Engineer: The target is a pentapeptide repeat-containing protein from Petrachloros mirabilis: MPDASIFPFALPQRQPGPLATSPLQRLRESNQCPGCNLQGANLRDASLTRADLRNADLRNADLRNADLRDANLAGATLTGAQLSGTIMPDGLVHP

The starting antibody Fv is: VH: EVQLLESGGGLVQPGGSLRLSCAASGFTSYNLRESWVRQAPGKGLEWVSAISESGDSTYYADSVKGRFTISRDNSKNTLYLQMNSLRAEDTAVYYCAKGGTSSGALPFWGQGTLVTVSS VL: DIVMTQSPDSLAVSLGERATINCKSSQSLLDSDSGLNYLAWYQQKPGQPPKLLIYWVSERLSGVPDRFSGSGSGTDFTLTISSLQAEDVAVYYCQQSLQSPSTFGQGTKVEIK

Predicted structure:
Amino acid sequence: MPDASIFPFALPQRQPGPLATSPLQRLRESNQCPGCNLQGANLRDASLTRADLRNADLRNADLRNADLRDANLAGATLTGAQLSGTIMPDGLVHP
Amino acid sequence: EVQLLESGGGLVQPGGSLRLSCAASGFTSYNLRESWVRQAPGKGLEWVSAISESGDSTYYADSVKGRFTISRDNSKNTLYLQMNSLRAEDTAVYYCAKGGTSSGALPFWGQGTLVTVSS
Amino acid sequence: DIVMTQSPDSLAVSLGERATINCKSSQSLLDSDSGLNYLAWYQQKPGQPPKLLIYWVSERLSGVPDRFSGSGSGTDFTLTISSLQAEDVAVYYCQQSLQSPSTFGQGTKVEIK
Repeated sequence: MPDASIFPFALPQRQPGPLATSPLQRLRESNQCPGCNLQGANLRDASLTRADLRNADLRNADLRNADLRDANLAGATLTGAQLSGTIMPDGLVHP
Repeated sequence: EVQLLESGGGLVQPGGSLRLSCAASGFTSYNLRESWVRQAPGKGLEWVSAISESGDSTYYADSVKGRFTISRDNSKNTLYLQMNSLRAEDTAVYYCAKGGTSSGALPFWGQGTLVTVSS
Repeated sequence: DIVMTQSPDSLAVSLGERATINCKSSQSLLDSDSGLNYLAWYQQKPGQPPKLLIYWVSERLSGVPDRFSGSGSGTDFTLTISSLQAEDVAVYYCQQSLQSPSTFGQGTKVEIK
């Protein structure tokens, strides 16, 4: 079975996983998606304050009116992303 | 709340060196572009240097290239400006600033530290 | 380097009247990929650091009164204070951030007439 474990540190074990969580679902559930493929993702109005998005691929994602305050976007790719109304990590609003 | 506090300014002779520090407090500032901007007494603002969010790229005004070095220590949330071969024209209040991730505009500023270069 | 030139150097305006500050860049500040002009405005009062007012030409920073507005594109930009208040007495600077080194205008001092 492919490795889909998302458990915290408690035990070094491999459990038969539930269905793999999509990158978008992982982001919504944990605010953590470093290195994720989020191309074309619908993140409109998303609450992503302090999200870990290091090295995420956000090309062509819809981030309109999303809140990225304090998010970590180091190494992320945003080419073609829709950013109108997005609160950027420094708190400034993208037109 | 983000607070920026510069230190390390003072009186120095021409040809001397100083190291400025900018301590950031608050959770929000460790992944932002960081900059030094100076203002000579009675004069306007002059951008001096910046370092990228990752720390991989550094930028300098021509007036300071080869003499000043920007760096930072993310574990201490502290920005530095090493100033060597100081000249009288480097006399200014030096501000640290954070932000500019996308627009280049600087929403966060410290209160400044005075550097005086005089015989 | 992109040279930023403000006009006038000094401006005296009666309370409640409009103040207009112009900023001209030596090169276009338009980034063709984003369609945005990388121009910001700052206010500085004596003994204080600069305070960001407006970014991307016309986007007002949260907490900045709506009497402050910015306009323009390319090489010609304007900061307008629609009804000058006593607390608006300051020096105003424009800044370009399209190219390194980022550069500021020389400043415009606004006073009450």

How does it sit?

Analyst: Numbering each chain sequentially, heavy-chain loops meet the target's Asn72 and Met88 to Leu92, while the light chain covers its Leu92 to Pro95. All structures and outcomes here are model predictions, untested by experiment.

Engineer: With that as the reference, what about heavy-chain serine 103 to alanine and light-chain tyrosine 55 to leucine?

Analyst: Ser103 grazes target Leu92; Tyr55 packs against target Leu92 and Val93 and hydrogen-bonds to Val93's backbone. The pair scores far below the reference, with no reliable pose. Leucine cannot make that bond, which may contribute.

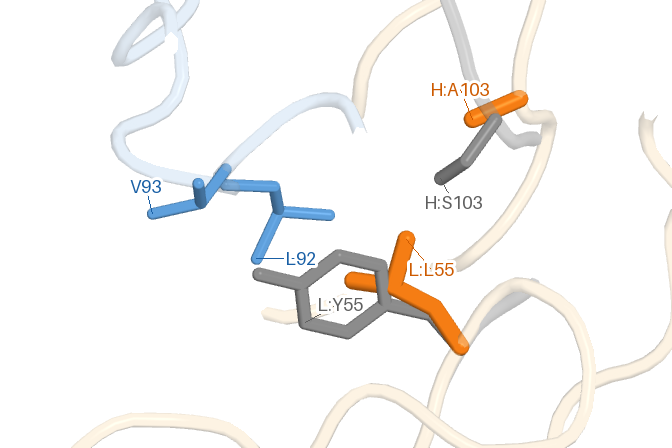
Light-chain Leu55 and heavy-chain Ala103 overlaid on the reference pose near target Leu92 and Val93, with old side chains gray, new orange and target blue. The close-ups each come from a single predicted structure, whose polar contacts are dashed; only those that persist from model to model count as bonds in the text.

Engineer: And heavy-chain leucine 32 to tryptophan, glycine 99 to alanine, threonine 101 to histidine and serine 102 to glycine?

Analyst: Leu32 rests on target Pro89 and Asp90. Gly99 skims Asp90, Thr101's backbone bonds to it, and Ser102 contacts target Met88. The calculation strongly disfavors this set. Its placement is uncertain; larger residues may crowd Asp90.

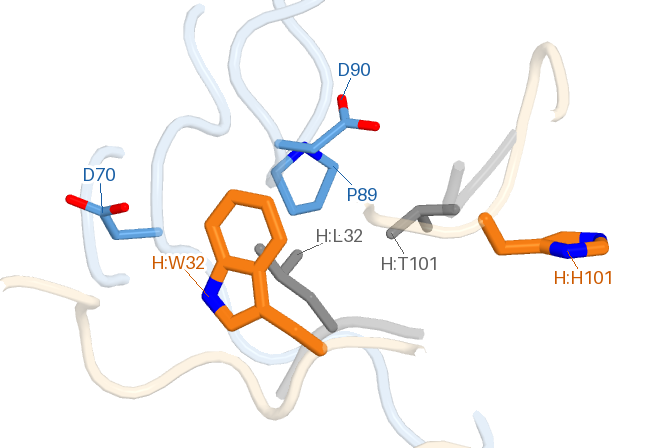
Heavy-chain His101 and Trp32 overlaid near target Pro89 and Asp90.

Engineer: Heavy-chain glycine 100 to arginine, with light-chain tyrosine 55 to leucine?

Analyst: Gly100's backbone bonds to target Asp90, and Tyr55 holds target Leu92 and Val93. This scores far lower, without a dependable pose. Arginine could complement aspartate, but Leu55 obscures its effect.

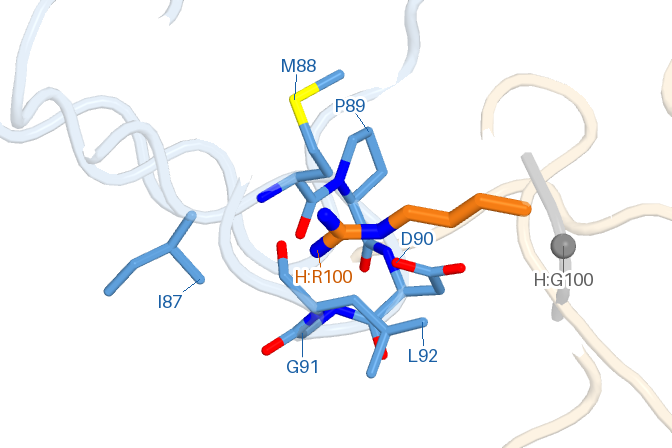
Heavy-chain Arg100 overlaid near target Asp90.

Engineer: Heavy-chain serine 103 to arginine, with light-chain tyrosine 55 to tryptophan?

Analyst: Both original residues reach target Leu92, and Tyr55 also Val93. The pair is heavily disfavored and has no clear placement. Tryptophan, like leucine, lacks tyrosine's hydroxyl, so aromatic character may not suffice.

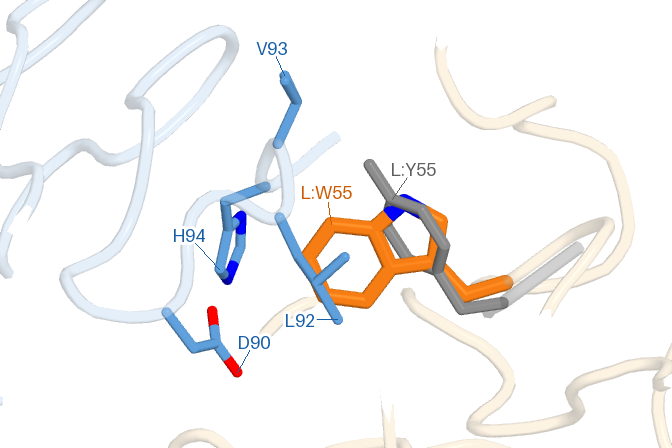
Light-chain Trp55 overlaid near target Leu92 and Val93.

Engineer: Heavy-chain asparagine 31 to histidine, with light-chain glutamate 59 to arginine?

Analyst: Asn31 lies against target Asn72, and Glu59 against target Pro95. The calculation favors the pair, which becomes the reference. The pose shifts, His31 adds a hydrogen bond to Asn72, and Arg59's long side chain also reaches target Val93. Either gain could be responsible.

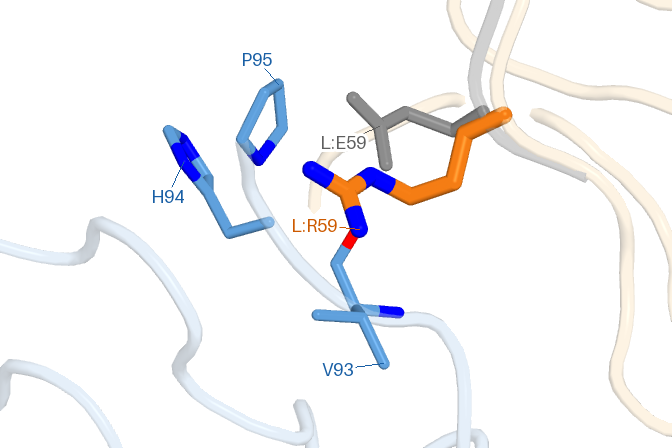
Light-chain Arg59 beside target Val93 and Pro95.

Engineer: Heavy-chain leucine 32 to phenylalanine and proline 107 to valine, plus light-chain tryptophan 56 to phenylalanine and arginine 59 to tryptophan?

Analyst: On the target, Leu32 contacts Pro89 and Asp90, Pro107 meets Asp90 and Leu92, Trp56 covers Pro95, and Arg59 spans Val93 and Pro95. The variant scores far below the reference and cannot be placed reliably. Shape may matter more than hydrophobicity here.

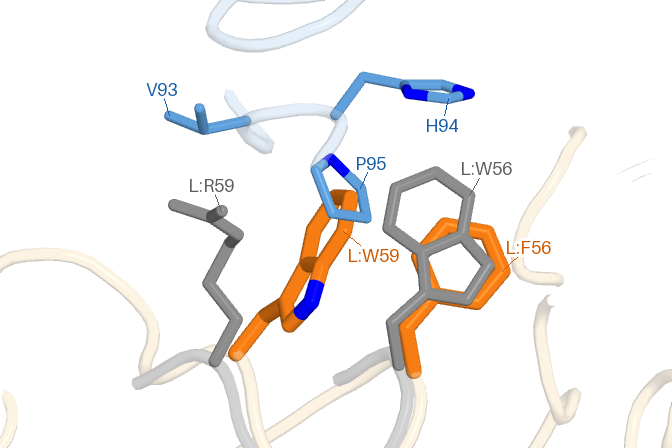
Light-chain Trp59 and Phe56 overlaid near target Val93 and Pro95.

Engineer: Heavy-chain tyrosine 30 to glycine and histidine 31 to asparagine?

Analyst: Tyr30 brushes target Asp70 and Ala71; His31 bonds to target Asn72. This scores above the reference and replaces it. Asn31 still touches Asn72 and now bonds to the backbones of Asp70 and Ala71, while heavy-chain Glu53 gains target Ala74. Glycine, itself only grazing the target, may let the loop settle.

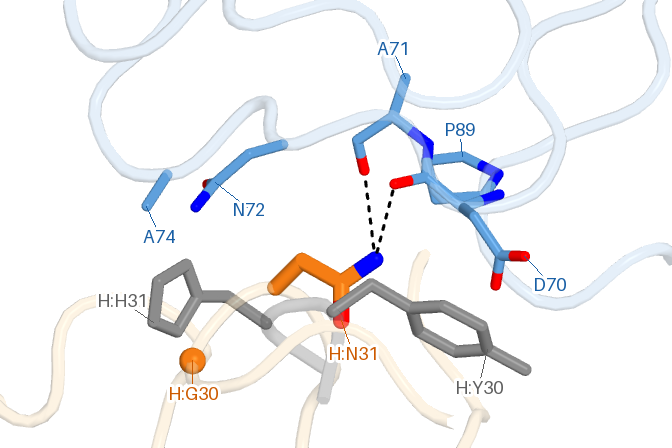
Heavy-chain Asn31 and Gly30 beside target Asp70, Ala71 and Asn72.

Engineer: Heavy-chain glycine 30 to phenylalanine, asparagine 31 to isoleucine and glycine 100 to leucine, plus light-chain arginine 59 to tyrosine?

Analyst: Gly30 skims target Asn72 and Ala74, Asn31 makes those backbone bonds, Gly100 bonds to target Asp90, and Arg59 contacts target Val93 and Pro95. The set is strongly disfavored, leaving no trustworthy pose. Isoleucine's inability to replace asparagine's side-chain bonding is one possible cause.

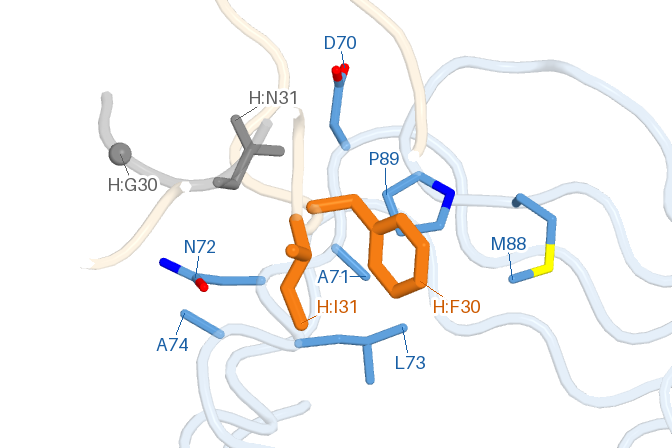
Heavy-chain Phe30 and Ile31 overlaid near target Asp70, Ala71 and Asn72.

Engineer: Heavy-chain proline 107 to isoleucine, with light-chain leucine 36 to glutamine?

Analyst: Pro107 sits against target Asp90 and Leu92, and Leu36 against target Pro95. Together they score far lower, with placement unresolved. Losing proline's rigidity or leucine's nonpolar contact could explain it.

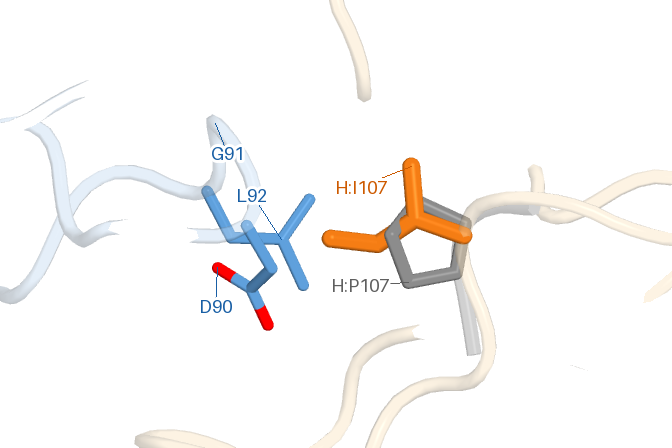
Heavy-chain Ile107 overlaid near target Asp90 and Leu92.

Engineer: Heavy-chain leucine 32 to isoleucine, serine 54 to tyrosine, glycine 100 to lysine and serine 102 to glycine?

Analyst: Leu32 and Gly100 engage target Asp90, Leu32 also Pro89. Ser54 grazes target Ala74, and Ser102 target Met88 and His94. The calculation strongly disfavors them and finds no convincing pose. Tyrosine and lysine may be too bulky.

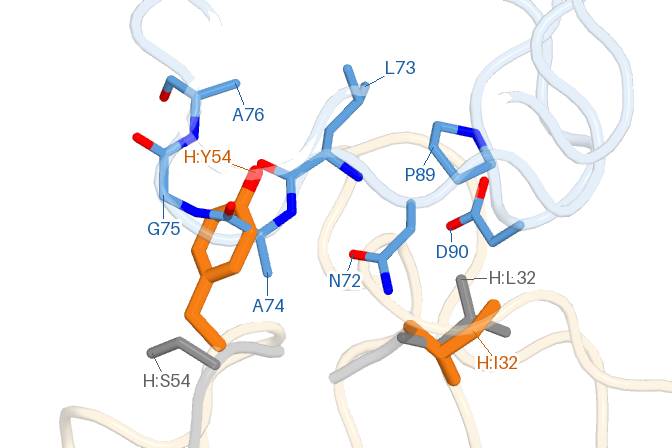
Heavy-chain Tyr54 and Ile32 overlaid near target Ala74, Pro89 and Asp90.

Engineer: Heavy-chain serine 102 to asparagine and serine 103 to tyrosine, plus light-chain leucine 36 to aspartate and tyrosine 55 to valine?

Analyst: The serines brush target Met88, His94 and Leu92, while Leu36 and Tyr55 hold the target's tail. This falls far below the reference, with no settled pose. Aspartate probably suits target Pro95 poorly, and valine cannot supply tyrosine's bond.

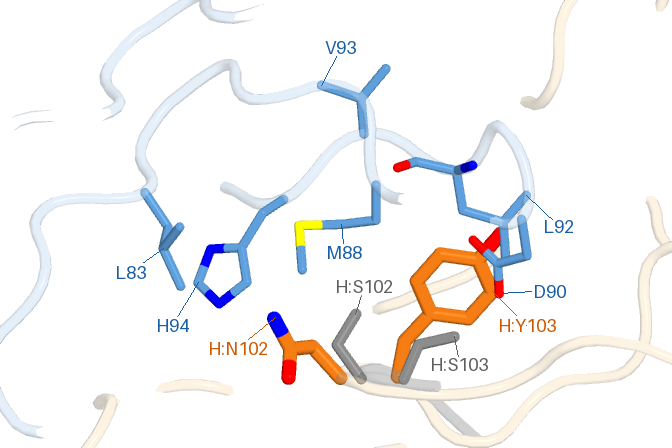
Heavy-chain Asn102 and Tyr103 overlaid near target Met88, Leu92 and His94.

Engineer: Heavy-chain proline 107 to lysine, with light-chain tryptophan 56 to methionine?

Analyst: Pro107 meets target Asp90 and Leu92; Trp56 covers target His94 and Pro95. The pair is heavily disfavored, its pose uncertain. Flexible chains may be poor replacements for these rigid rings.

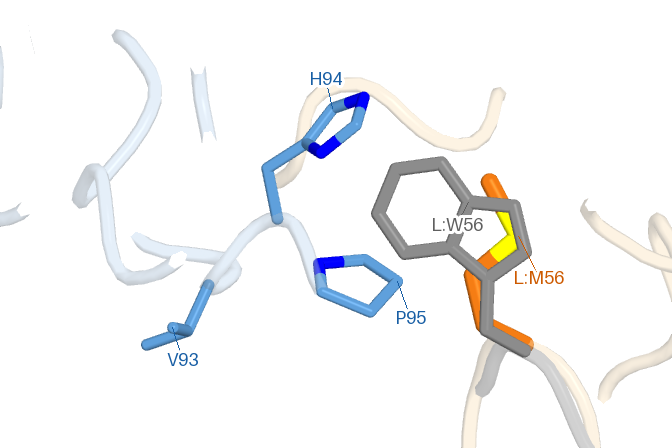
Light-chain Met56 overlaid near target His94 and Pro95.

Engineer: Heavy-chain serine 54 to threonine and glycine 100 to serine?

Analyst: Ser54 skims target Ala74, and Gly100's backbone bonds to target Asp90. Favored by the calculation, this becomes the reference. Thr54 packs against Ala74, plausibly through its added methyl. Ser100 keeps the backbone bond and adds packing and hydrogen bonds with Asp90, though heavy-chain Asn31 loses its bond to target Asp70.

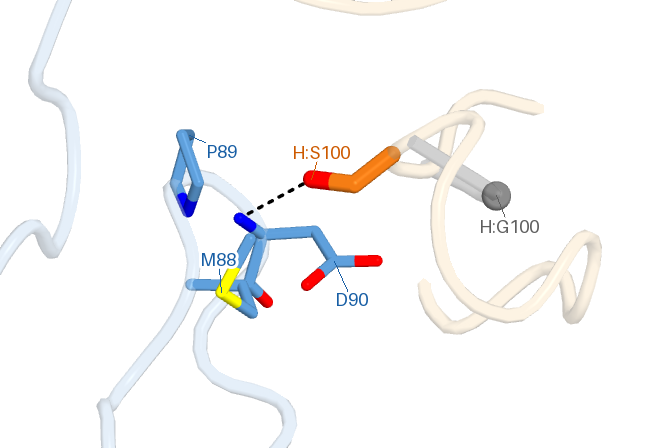
Heavy-chain Ser100 beside target Asp90.

Engineer: Heavy-chain asparagine 31 to histidine, threonine 54 to serine and serine 100 to glycine, plus light-chain arginine 59 to methionine?

Analyst: On the target, Asn31 bonds to Ala71 and touches Asn72, Thr54 contacts Ala74, Ser100 holds Asp90, and Arg59 meets Pro95. The variant scores far below the reference. In a shifted pose, Met59 retains Pro95, but the Ala71 bond, firm Ala74 packing and extra Asp90 bonds disappear, as does heavy-chain Thr28's bond to target Asp70. These losses apparently outweigh contacts regained by heavy-chain Thr101 and Ser102.

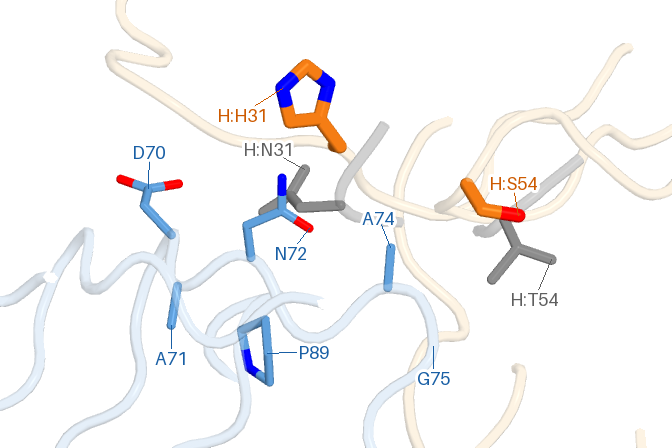
Heavy-chain His31 and Ser54 beside target Ala71, Asn72 and Ala74.

Engineer: Heavy-chain threonine 28 to proline, arginine 33 to alanine and alanine 105 to phenylalanine, plus light-chain leucine 61 to arginine?

Analyst: Thr28 bonds to target Asp70's backbone and touches target Asn72, while Arg33 has no consistent contact. Ala105 grazes target Asp90 and Leu92, and Leu61 grazes Leu92. This scores above the reference and takes its place. Pro28 rests on Asp70 and Phe105 on Leu92; Ala33 and Arg61 make no stable contact. The new packing may compensate for heavy-chain Ser100 losing its extra Asp90 contacts, but no substitution is isolated.

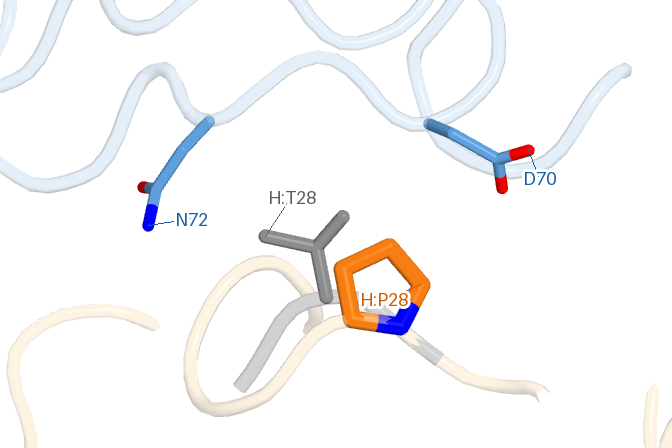
Heavy-chain Pro28 beside target Asp70 and Asn72.

Engineer: Heavy-chain proline 28 to lysine and glycine 99 to arginine?

Analyst: Pro28 contacts target Asp70, and Gly99 skims target Asp90. The calculation strongly disfavors the pair, yielding no reliable pose. Despite complementary charges, the loops may not tolerate these long side chains.

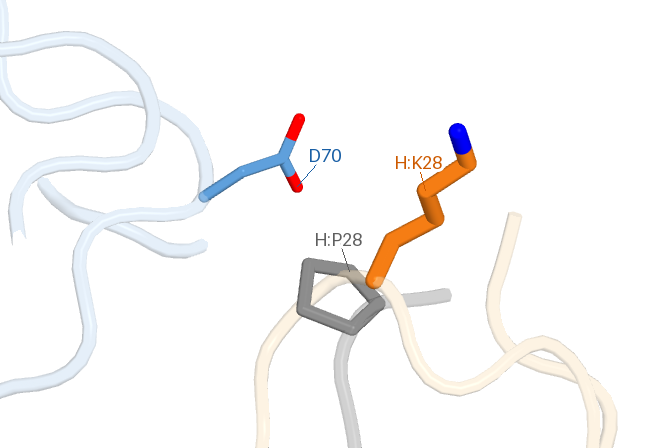
Heavy-chain Lys28 overlaid near target Asp70.

Engineer: Which design is best overall?

Analyst: The standing reference scores far above the start, with a confidently predicted interface. It carries heavy-chain Pro28, Gly30, Ala33, Thr54, Ser100 and Phe105, and light-chain Arg59 and Arg61: VH: EVQLLESGGGLVQPGGSLRLSCAASGFPSGNLAESWVRQAPGKGLEWVSAISETGDSTYYADSVKGRFTISRDNSKNTLYLQMNSLRAEDTAVYYCAKGSTSSGFLPFWGQGTLVTVSS VL: DIVMTQSPDSLAVSLGERATINCKSSQSLLDSDSGLNYLAWYQQKPGQPPKLLIYWVSRRRSGVPDRFSGSGSGTDFTLTISSLQAEDVAVYYCQQSLQSPSTFGQGTKVEIK

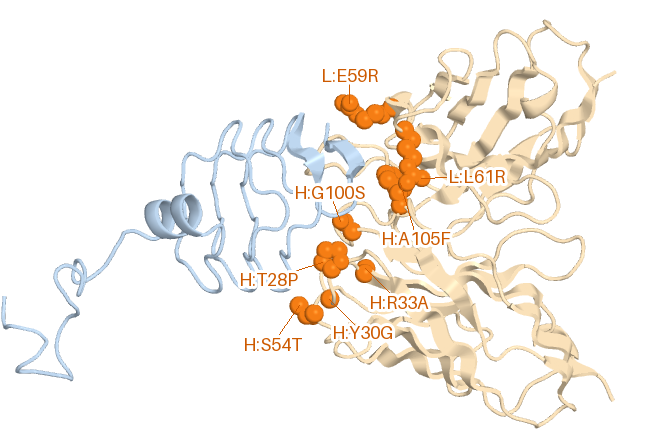
The final complex, with target pale blue, binder pale orange and changed side chains as orange spheres.

Engineer: What does this target want?

Analyst: The predictions favor nonpolar and aromatic cover for the target's Leu92 to Pro95, from heavy-chain Phe105 and Pro107 and light-chain Leu36, Leu52, Tyr55 and Trp56. Tyr55 also bonds to target Val93's backbone, and light-chain Arg59 packs alongside.

Around target Asp90, they favor heavy-chain Leu32 and a small residue at 100 offering a backbone bond. From target Asp70 to Ala74, they favor compact heavy-chain residues: Pro28, Gly30, hydrogen-bonding Asn31 and Thr54.

Avoid long or bulky residues at heavy-chain 99 and 100, even positively charged ones, and be wary of replacing heavy-chain Leu32 or Pro107, or light-chain Leu36, Tyr55 or Trp56. Every trial combines substitutions, so each position's role remains an inference.